Mutating a helical minibinder against SarZ

The starting design was a 69-residue, three-helix minibinder that lay with helices 1 and 3 against its target, the bacterial HTH-type transcriptional regulator SarZ.

Target sequence: MNTGDIISLISKISEKTNKFIINEMKSFGIKDLAPSHGDILFVLLKNEKLTMKEISEKINKDKSTVTALIDKLIKHGYVEKTRDFKDNRVVFVTLTKKGRELKPLFEAISHNLLSTAYKDINEEESEELLKTLVKLYNNF

Starting binder: SKEERAERVKATLEELLELMKQDGDSQGEAYVEFLIDQIDENPSSARSASLQAALGLLQRFWRAFFRSR

Co-folded model of the target and the binder:
Amino acid sequence: MNTGDIISLISKISEKTNKFIINEMKSFGIKDLAPSHGDILFVLLKNEKLTMKEISEKINKDKSTVTALIDKLIKHGYVEKTRDFKDNRVVFVTLTKKGRELKPLFEAISHNLLSTAYKDINEEESEELLKTLVKLYNNF
Amino acid sequence: SKEERAERVKATLEELLELMKQDGDSQGEAYVEFLIDQIDENPSSARSASLQAALGLLQRFWRAFFRSR
């Protein structure tokens, strides 16, 4: 096996992983979101509330792009804007109840992905896989 | 033992964390720190943390799961 075969395989696994996640999202009725919407929802699940500036920094996108993404998430009822009680100039983005209900769906998708992708991979194999991928990462 | 494996996996994640810091990959840093914390709270999570890190490296974090174009 040559190095080109491994890099090609990594790319194909990434493609298969993406298809799996998309199909899982469809099975839960979540069809109208781009990857960047998912990024925003994920950081809001990890953080109780964030300003637009904080979201822009965490997902590495400019404020105008984040504004458009947030507006779509508000339209679908997943997020909302709230003002800081102590300082009315501060606006936070938070998950709604509908948005928080996505957390168990994301957890189920993550579980299904891990169990599918790594079926029959034991603890020793998982450790060695990580070590090898870290070496590959360091080579680039 | 589970504890020995957990320590080896954590050491590998700490190496990855340093590489991500050198690259300025703050999202990767935060994710790897989260995985290290999981192992510190429960050494039995080392397999899950290893697999999550590996998948993140293959896919650049599952949370960007709609594939950047």
């Amino acid at each position: 096996m040559n190095t080109g075969d491994i890099i090609s395989l990594i790319s194909k696994i990434s493609e298969k992983t993406n298809k799996f996640i998309i199909n899982e999202m469809k099975s839960f009725g979540i069809k109208d979101l781009a990857p960047s919407h998912g990024d925003i929802l994920f950081v809001l699940l990890k953080n109780e509330k964030l300003t637009m500036k904080e979201i822009s920094e965490k997902i590495n996108k400019d404020k105008s792009t984040v504004t458009a993404l947030i507006d779509k998430l508000i339209k679908h009822g997943y997020v909302e804007k709230t003002r800081d009680f102590k300082d009315n100039r501060v606006v936070f983005v938070t998950l709604t109840k509908k948005g928080r209900e996505l957390k168990p769906l994301f957890e189920a998708i993550s579980h299904n992905l891990l169990s599918t992708a790594y079926k029959d991979i034991n603890e020793e194999e998982s450790e060695e896989l990580l070590k090898t991928l870290v070496k590959l990462y360091n080579n680039f | 033992s589970k504890e020995e494996r957990a320590e080896r996996v954590k050491a590998t994640l700490e190496e990855l964390l340093e590489l991500m810091k050198q690259d300025g990959d703050s999202q990767g840093e935060a994710y790897v720190e989260f995985l290290i914390d999981q192992i510190d709270e429960n050494p039995s999570s080392a397999r899950s943390a290893s697999l999550q890190a590996a998948l993140g490296l293959l896919q650049r974090f599952w949370r960007a799961f709609f594939r950047s174009r």

On binder helix 1, Arg5 and Arg8 formed salt bridges with target Glu127, and Arg5 also with Glu123. Binder Leu13, Leu16, Leu19 and Met20 covered the target's C-terminal helix around Leu130, Val134 and Tyr137. Helix 3 set Leu51, Leu55, Leu57 and Leu58 against a largely hydrophobic target surface that included Ile10, Tyr118 and Leu133. All structures and binding outcomes here were computed, and none was measured. Every mutation was in the binder.

1. The first variant had aspartate in place of Phe34, methionine in place of Ala53 and glutamine in place of Trp62. The takeaway: predicted binding held steady. Gln62 hydrogen-bonded to target Ser11, where tryptophan had made no lasting contact. Met53 met target Leu130 just as alanine had, and position 34 gave up only a faint touch on target Lys46.

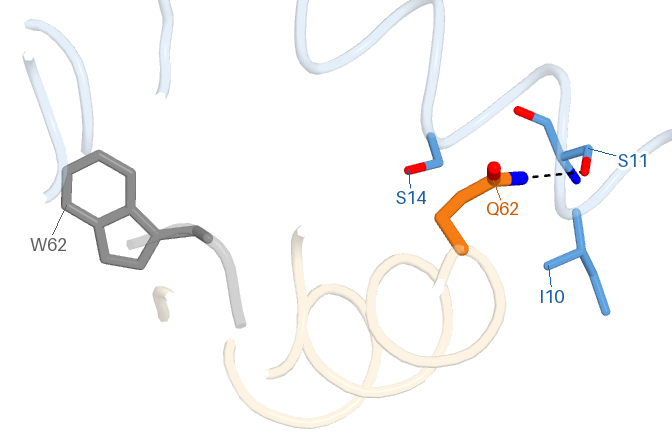
Glutamine in place of Trp62 near target Ile10, Ser11 and Ser14, with the old binder laid onto the new pose, the old side chain gray, the new one orange and target residues blue. These views use one predicted model apiece and draw its polar contacts as dashes; a bond that most other predictions lack is treated as absent in the text.

2. With leucine in place of both Arg5 and Phe65, the variant showed unchanged predicted binding. Leu5 rested against target Glu123 and Glu127 without arginine's salt bridges, and Leu65 only grazed target Ser11. Those bridges seemed dispensable, perhaps because exposed charges are already well satisfied by water.

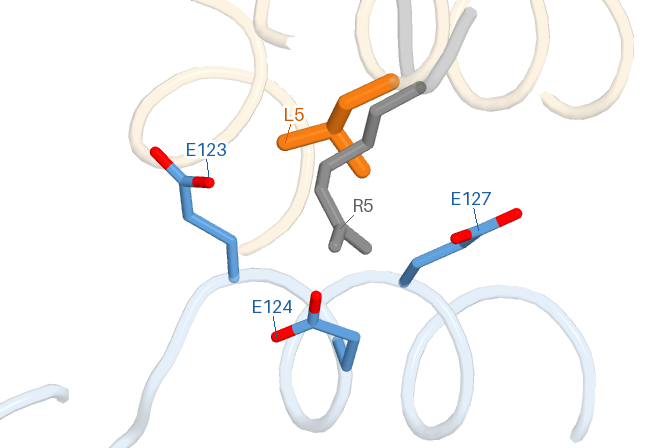
Leucine in place of Arg5, with target Glu123, Glu124 and Glu127.

3. Next came methionine in place of Arg8, phenylalanine in place of Leu55 and tyrosine in place of Leu58. In summary, predicted binding moved downward. Met8 lost the salt bridge to target Glu127. Phe55 left target Tyr118 for Thr17 and Ile21, while Tyr58 traded target Ile10 for Ile13, and binder Ala54 came off target Leu129. Two rigid rings may have fitted poorly here, though the lost bridge could also have contributed.

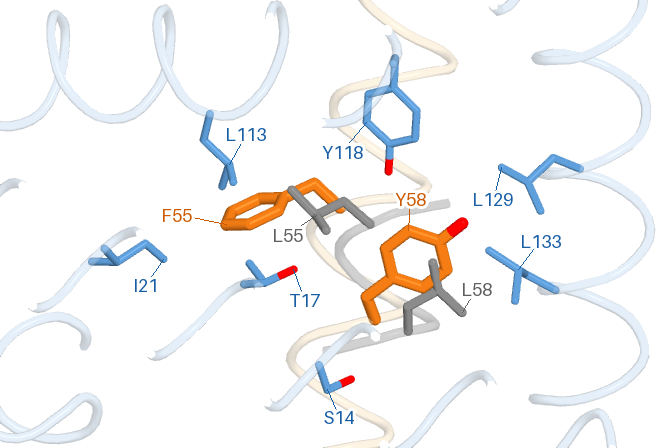
Tyrosine in place of Leu58 and phenylalanine in place of Leu55, with target residues including Thr17, Ile21, Tyr118 and Leu133.

4. A variant with isoleucine in place of Leu19, lysine in place of Phe34 and methionine in place of Leu51 was set against the starting design, and its predicted binding was indistinguishable. Ile19 kept leucine's partners, and Lys34 found none. Met51 stayed on target Tyr118 and exchanged Ser126 for Leu114. The pose shifted, and binder Asp23 lost its hydrogen bond to target Tyr137.

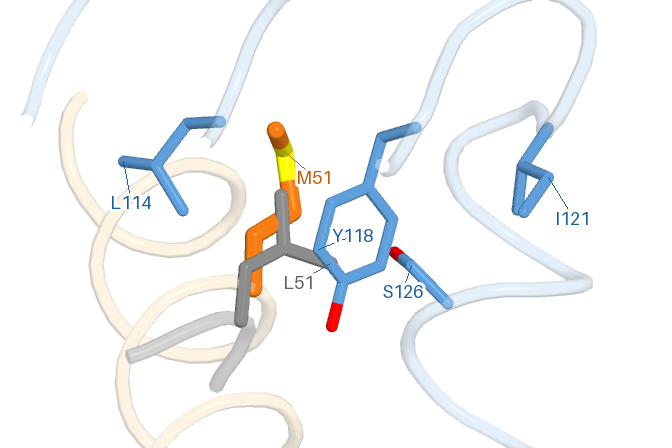
Methionine in place of Leu51, with target Leu114, Tyr118, Ile121 and Ser126.

5. With aspartate in place of Ala30, isoleucine in place of Leu51 and methionine in place of Leu58, the modelled interaction benefited. Alanine had made no lasting contact, whereas Asp30 on helix 2 formed salt bridges with target Lys46 and Lys58. Ile51 added target Leu114 to its contacts, and flexible Met58 reached target Ile13 while keeping Ile10 and Leu133. Complementary charge and fuller packing were both plausible causes. All three mutations were carried forward.

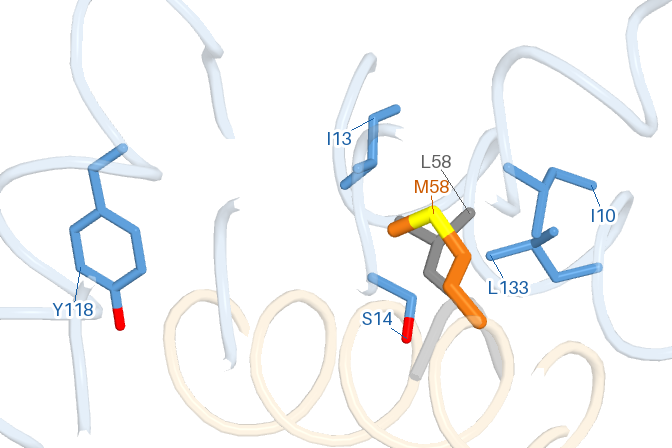
Methionine in place of Leu58, with target Ile10, Ile13, Ser14, Tyr118 and Leu133.

6. Predicted binding strength with glutamate in place of Asp30 and leucine in place of Gln52 seemed level with the best design so far. The longer acid kept the bridge to target Lys46 but lost the one to Lys58, and Leu52 lay on target Leu114 as glutamine had. New packing by binder Phe61 may have offset weaker contact along helix 2.

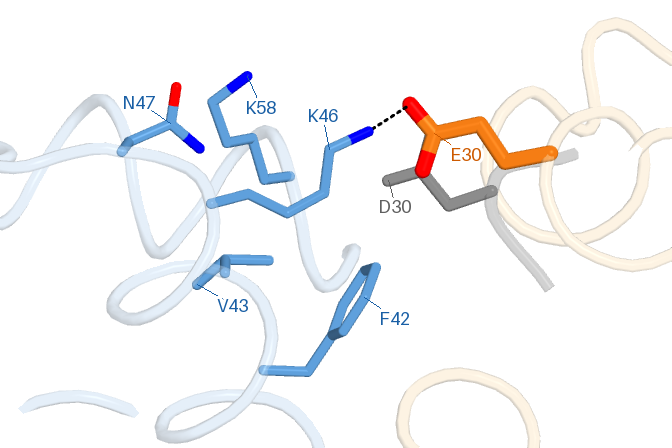
Glutamate in place of Asp30, with target residues including Lys46, Asn47 and Lys58.

7. This variant had only leucine in place of Gln27. The takeaway: predicted binding improved. Glutamine had hydrogen-bonded to target Asp39. Leucine gave that up but packed against target Asp39, Phe42 and Ile59, keeping the backbone hydrogen bond to target Lys58. Nearby, binder Phe34 settled onto target Phe42. Covering this partly hydrophobic patch was apparently worth more than the polar bond, and Leu27 was kept.

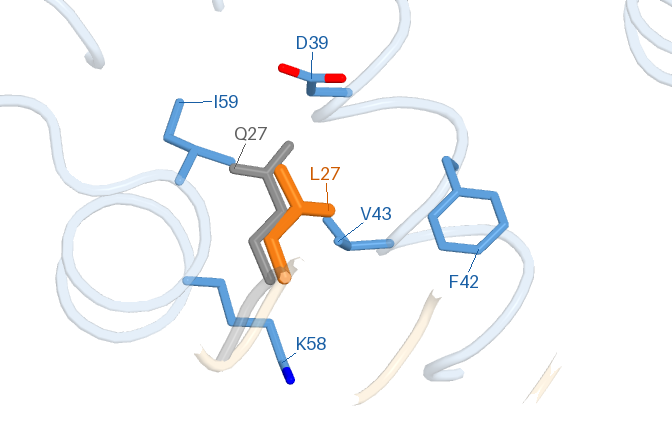
Leucine in place of Gln27, with target Asp39, Phe42, Val43, Lys58 and Ile59.

8. The variant with lysine in place of Tyr31 and isoleucine in place of Phe61 showed improved predicted binding. Lys31 preserved tyrosine's contact with target Phe42 and added a salt bridge to Asp39. Phe61 had leaned on target Ile10, whereas Ile61 nestled among target Leu133, Leu136, Tyr137 and Phe140, a nonpolar cluster well suited to a branched aliphatic side chain. Either could have produced the gain, and both were retained.

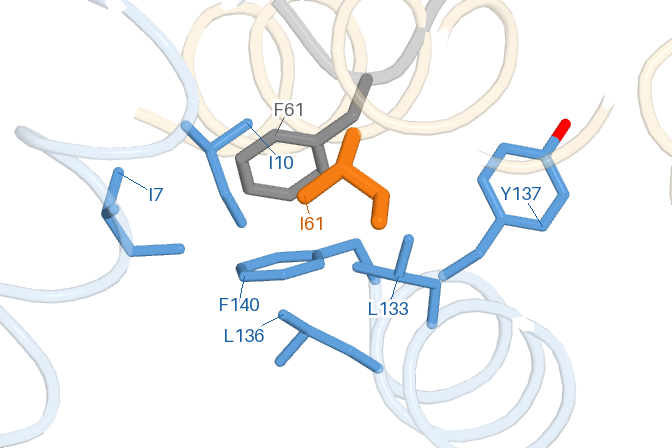
Isoleucine in place of Phe61, with target residues including Ile10, Leu133, Leu136, Tyr137 and Phe140.

9. Then came phenylalanine in place of Lys31 and glutamine in place of Trp62. In summary, predicted binding moved neither way. Phe31 stayed on target Phe42 without the Asp39 bridge, and Gln62 swapped contact with target Ile7 for a hydrogen bond to Ser11. This hinted that the bridge was not essential, although the two mutations could have cancelled.

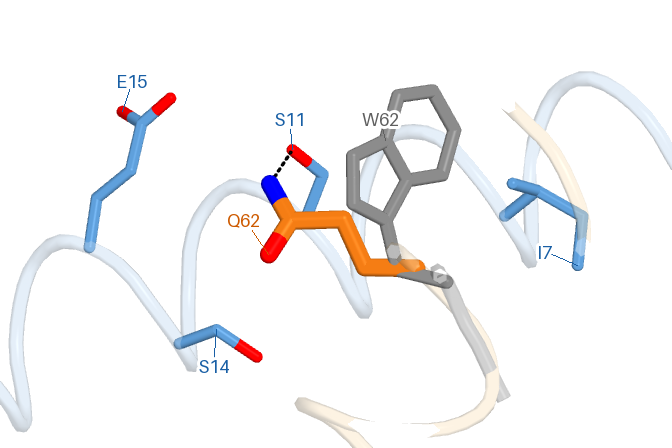
Glutamine in place of Trp62, with target Ile7, Ser11, Ser14 and Glu15.

10. Glutamate in place of Leu27 was set against the best design so far, and its predicted binding was far inferior. The backbone bond to target Lys58 survived, but a carboxylate now sat close to target Asp39. Since similarly sized, neutral glutamine had been workable here, charge repulsion and the cost of partly burying an acid were the likely causes. Farther away, binder Ala53 lost contact with target Leu130.

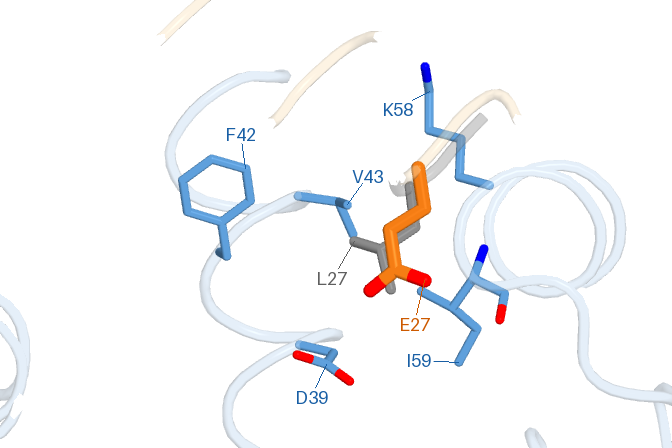
Glutamate in place of Leu27, with target Asp39, Phe42, Val43, Lys58 and Ile59.

11. With isoleucine in place of Arg47 and arginine in place of Ile51, the computed interaction benefited. Arg47 had hydrogen-bonded to the target backbone at Tyr118 and Ile121, while Ile47 simply rested on target Glu123. Arg51 took over the bond to Ile121, added hydrogen bonds with target Tyr118 and Ser126, and kept all of isoleucine's packing partners. Its long stem and polar tip probably suited this mixed surface, though it was not tested alone. Both mutations went forward.

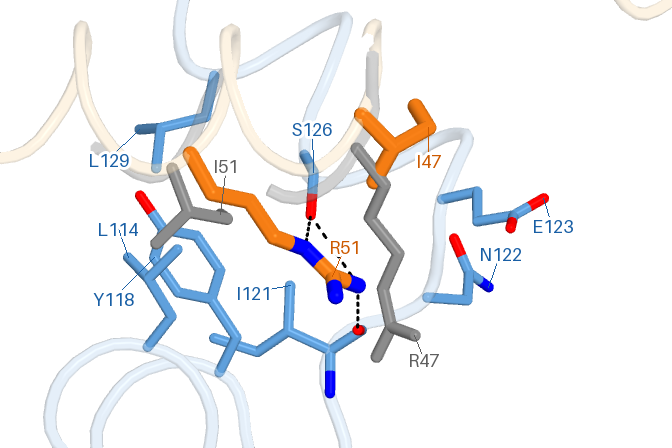
Arginine in place of Ile51 and isoleucine in place of Arg47, with target residues including Tyr118, Ile121, Glu123 and Ser126.

12. Predicted binding strength with asparagine in place of Asp23 and serine in place of Ala54 seemed level with the best design so far. Asn23 still hydrogen-bonded to target Tyr137, suggesting that the bond needed no charge. Serine was small enough to sit against target Leu129 as alanine had.

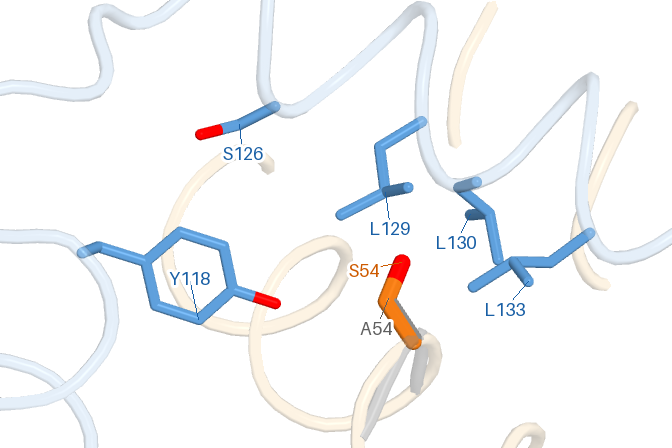
Serine in place of Ala54, with target residues including Leu129, Leu130 and Leu133.

13. This variant had alanine in place of Ser50. The takeaway: predicted binding held steady. Removing the hydroxyl cost a hydrogen bond to the backbone of target Ser126, but the methyl group met target Leu130, apparently an even exchange.

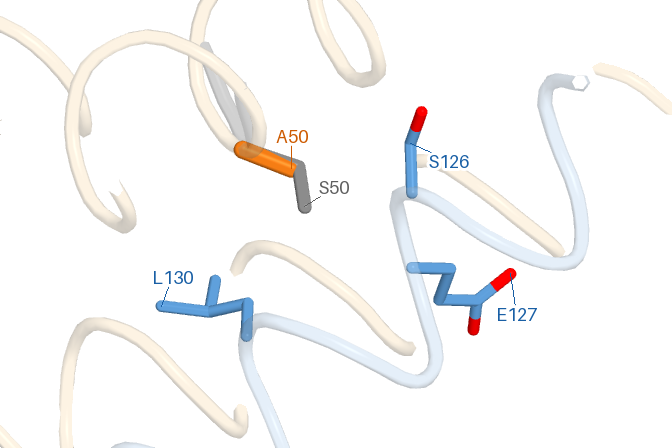
Alanine in place of Ser50, with target Ser126, Glu127 and Leu130.

14. The variant with glutamate in place of Asp23 and lysine in place of Arg60 showed unchanged predicted binding. Glu23 kept the hydrogen bond to target Tyr137 and also packed against it, as did Lys60, where arginine had only brushed it. Binder Leu16 lost that same tyrosine, so contact seemed merely to be redistributed.

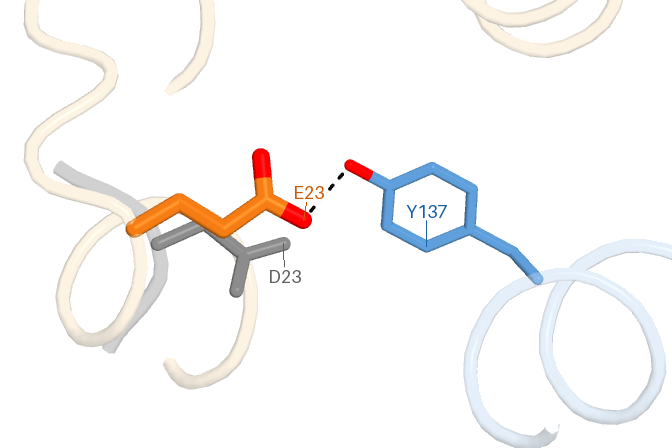
Glutamate in place of Asp23, with target Tyr137.

15. Asparagine in place of Asp23 was then combined with alanine in place of Ser50. In summary, predicted binding did not move. Asn23 again held target Tyr137, and Ala50 again traded its backbone hydrogen bond for target Leu130. Pairing two tolerated mutations brought no added gain.

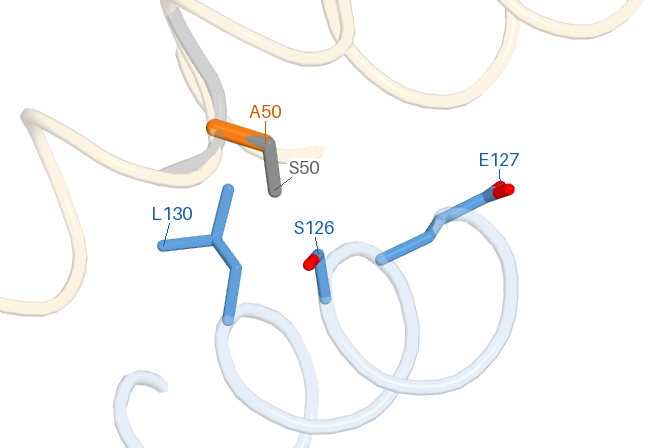
Alanine in place of Ser50, shown beside target Ser126, Glu127 and Leu130.

16. A variant with lysine in place of Glu15 and isoleucine in place of Asp25 was set against the best design so far, and its predicted binding was inferior. Lys15 still lay on target Val134, and Ile25, in a loop, only skimmed target Tyr137 as aspartate had. Elsewhere, binder Arg51 lost target Leu114, and binder Asp30 exchanged a hydrogen bond to target Asn47 for bonds to Lys46. These contacts did not clearly explain the drop.

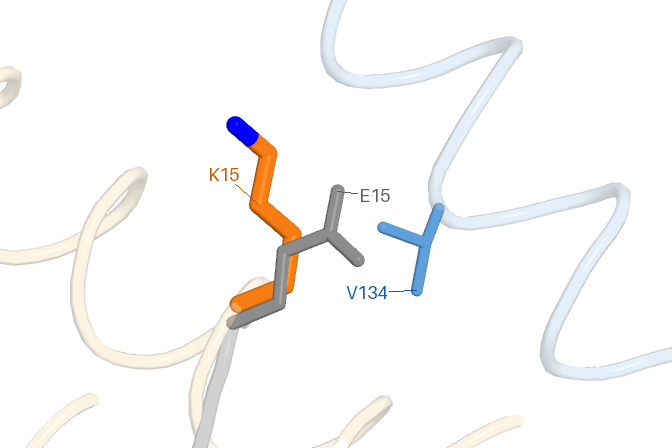
Lysine in place of Glu15, with target Val134.

17. With aspartate in place of Ser48, alanine in place of Ser50 and serine in place of Ala54, the modelled interaction was unaffected. Asp48 made fuller contact with target Leu114 than serine had, while Ala50 and Ser54 sat on target Leu130 and Leu129 as in earlier variants. Binder Gln52 gained a hydrogen bond to target Ser110, to no evident advantage.

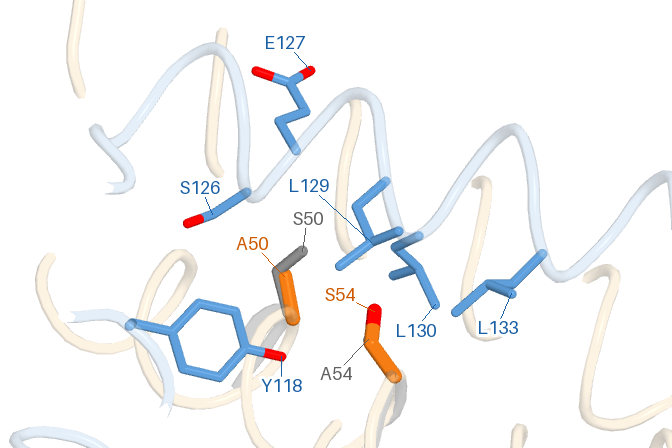
Serine in place of Ala54 and alanine in place of Ser50, with target residues including Ser126, Leu129 and Leu130.

18. Predicted binding strength with aspartate in place of Ser48 alone seemed level with the best design so far. Asp48 again leaned on target Leu114, but binder Gln52 let go of it. An acid has little to offer a leucine, which may be why the closer contact added nothing.

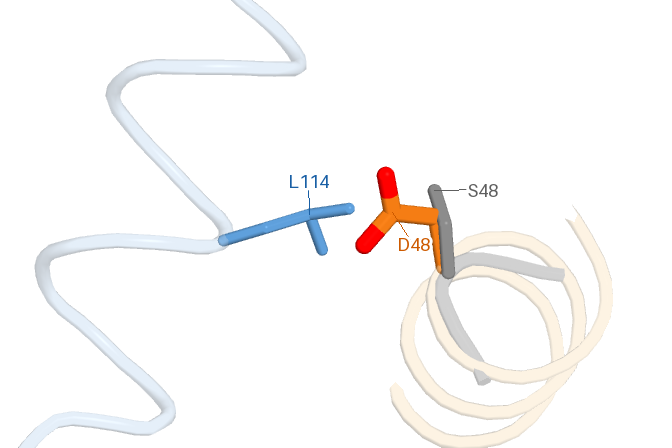
Aspartate in place of Ser48, with target Leu114.

19. This variant had histidine in place of Arg5, aspartate in place of Glu33 and glutamine in place of Arg51. The takeaway: predicted binding held steady. His5 lost the salt bridges to target Glu123 and Glu127, and the shorter Asp33 lost the one to target Lys46. Gln51 dropped the bond to target Ile121 but kept arginine's packing and its hydrogen bonds with target Tyr118 and Ser126. Position 51 therefore seemed not to need a positive charge.

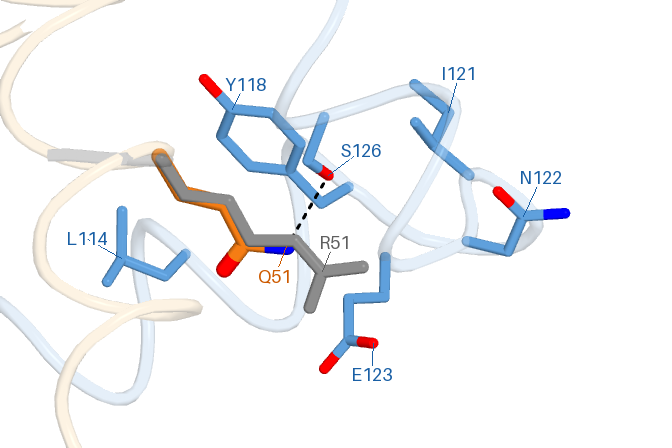
Glutamine in place of Arg51, with target residues including Leu114, Tyr118, Ile121 and Ser126.

The best design overall was variant 11, which carried Leu27, Asp30, Lys31, Ile47, Arg51, Met58 and Ile61. Its predicted binding was far better than the starting design's, and its interface was modelled with confidence.

Final binder: SKEERAERVKATLEELLELMKQDGDSLGEDKVEFLIDQIDENPSSAISASRQAALGLMQRIWRAFFRSR

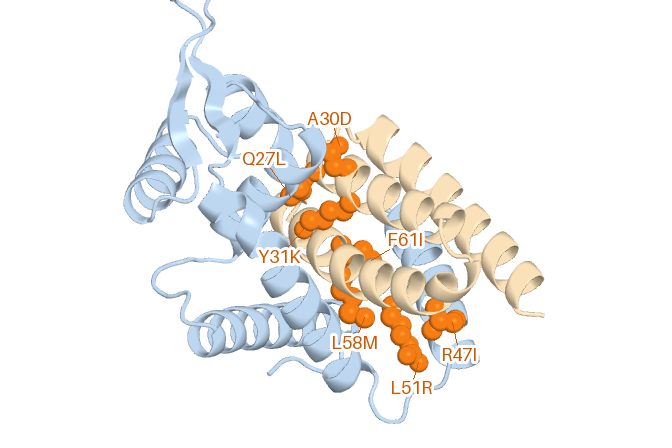
The whole final complex, with the target pale blue, the binder pale orange and the side chains that differ from the start as orange spheres.

The predictions favored a binder that covered the target's hydrophobic face with aliphatic side chains. Binder Leu13, Leu16 and Leu57 lay along target Leu130 to Tyr137, with Leu55 on target Tyr118, Met58 between target Ile10, Ile13 and Leu133, and Ile61 beside target Leu136. Position 51 suited a side chain that could both pack and hydrogen-bond, either arginine or glutamine. Small residues served at 50 and 54, and an acid or amide at 23 satisfied target Tyr137.

On helix 2, the predictions favored leucine at 27, the only gain traced to a single mutation, along with an acid at 30 facing target Lys46 and lysine or phenylalanine at 31 against target Phe42. The salt bridges from binder positions 5 and 33 appeared optional. The clearest thing to avoid was a negative charge at 27, next to target Asp39. Predicted binding also fell with aromatic rings at 55 and 58 alongside Met8, and with Lys15 alongside Ile25, though neither loss could be pinned on one mutation.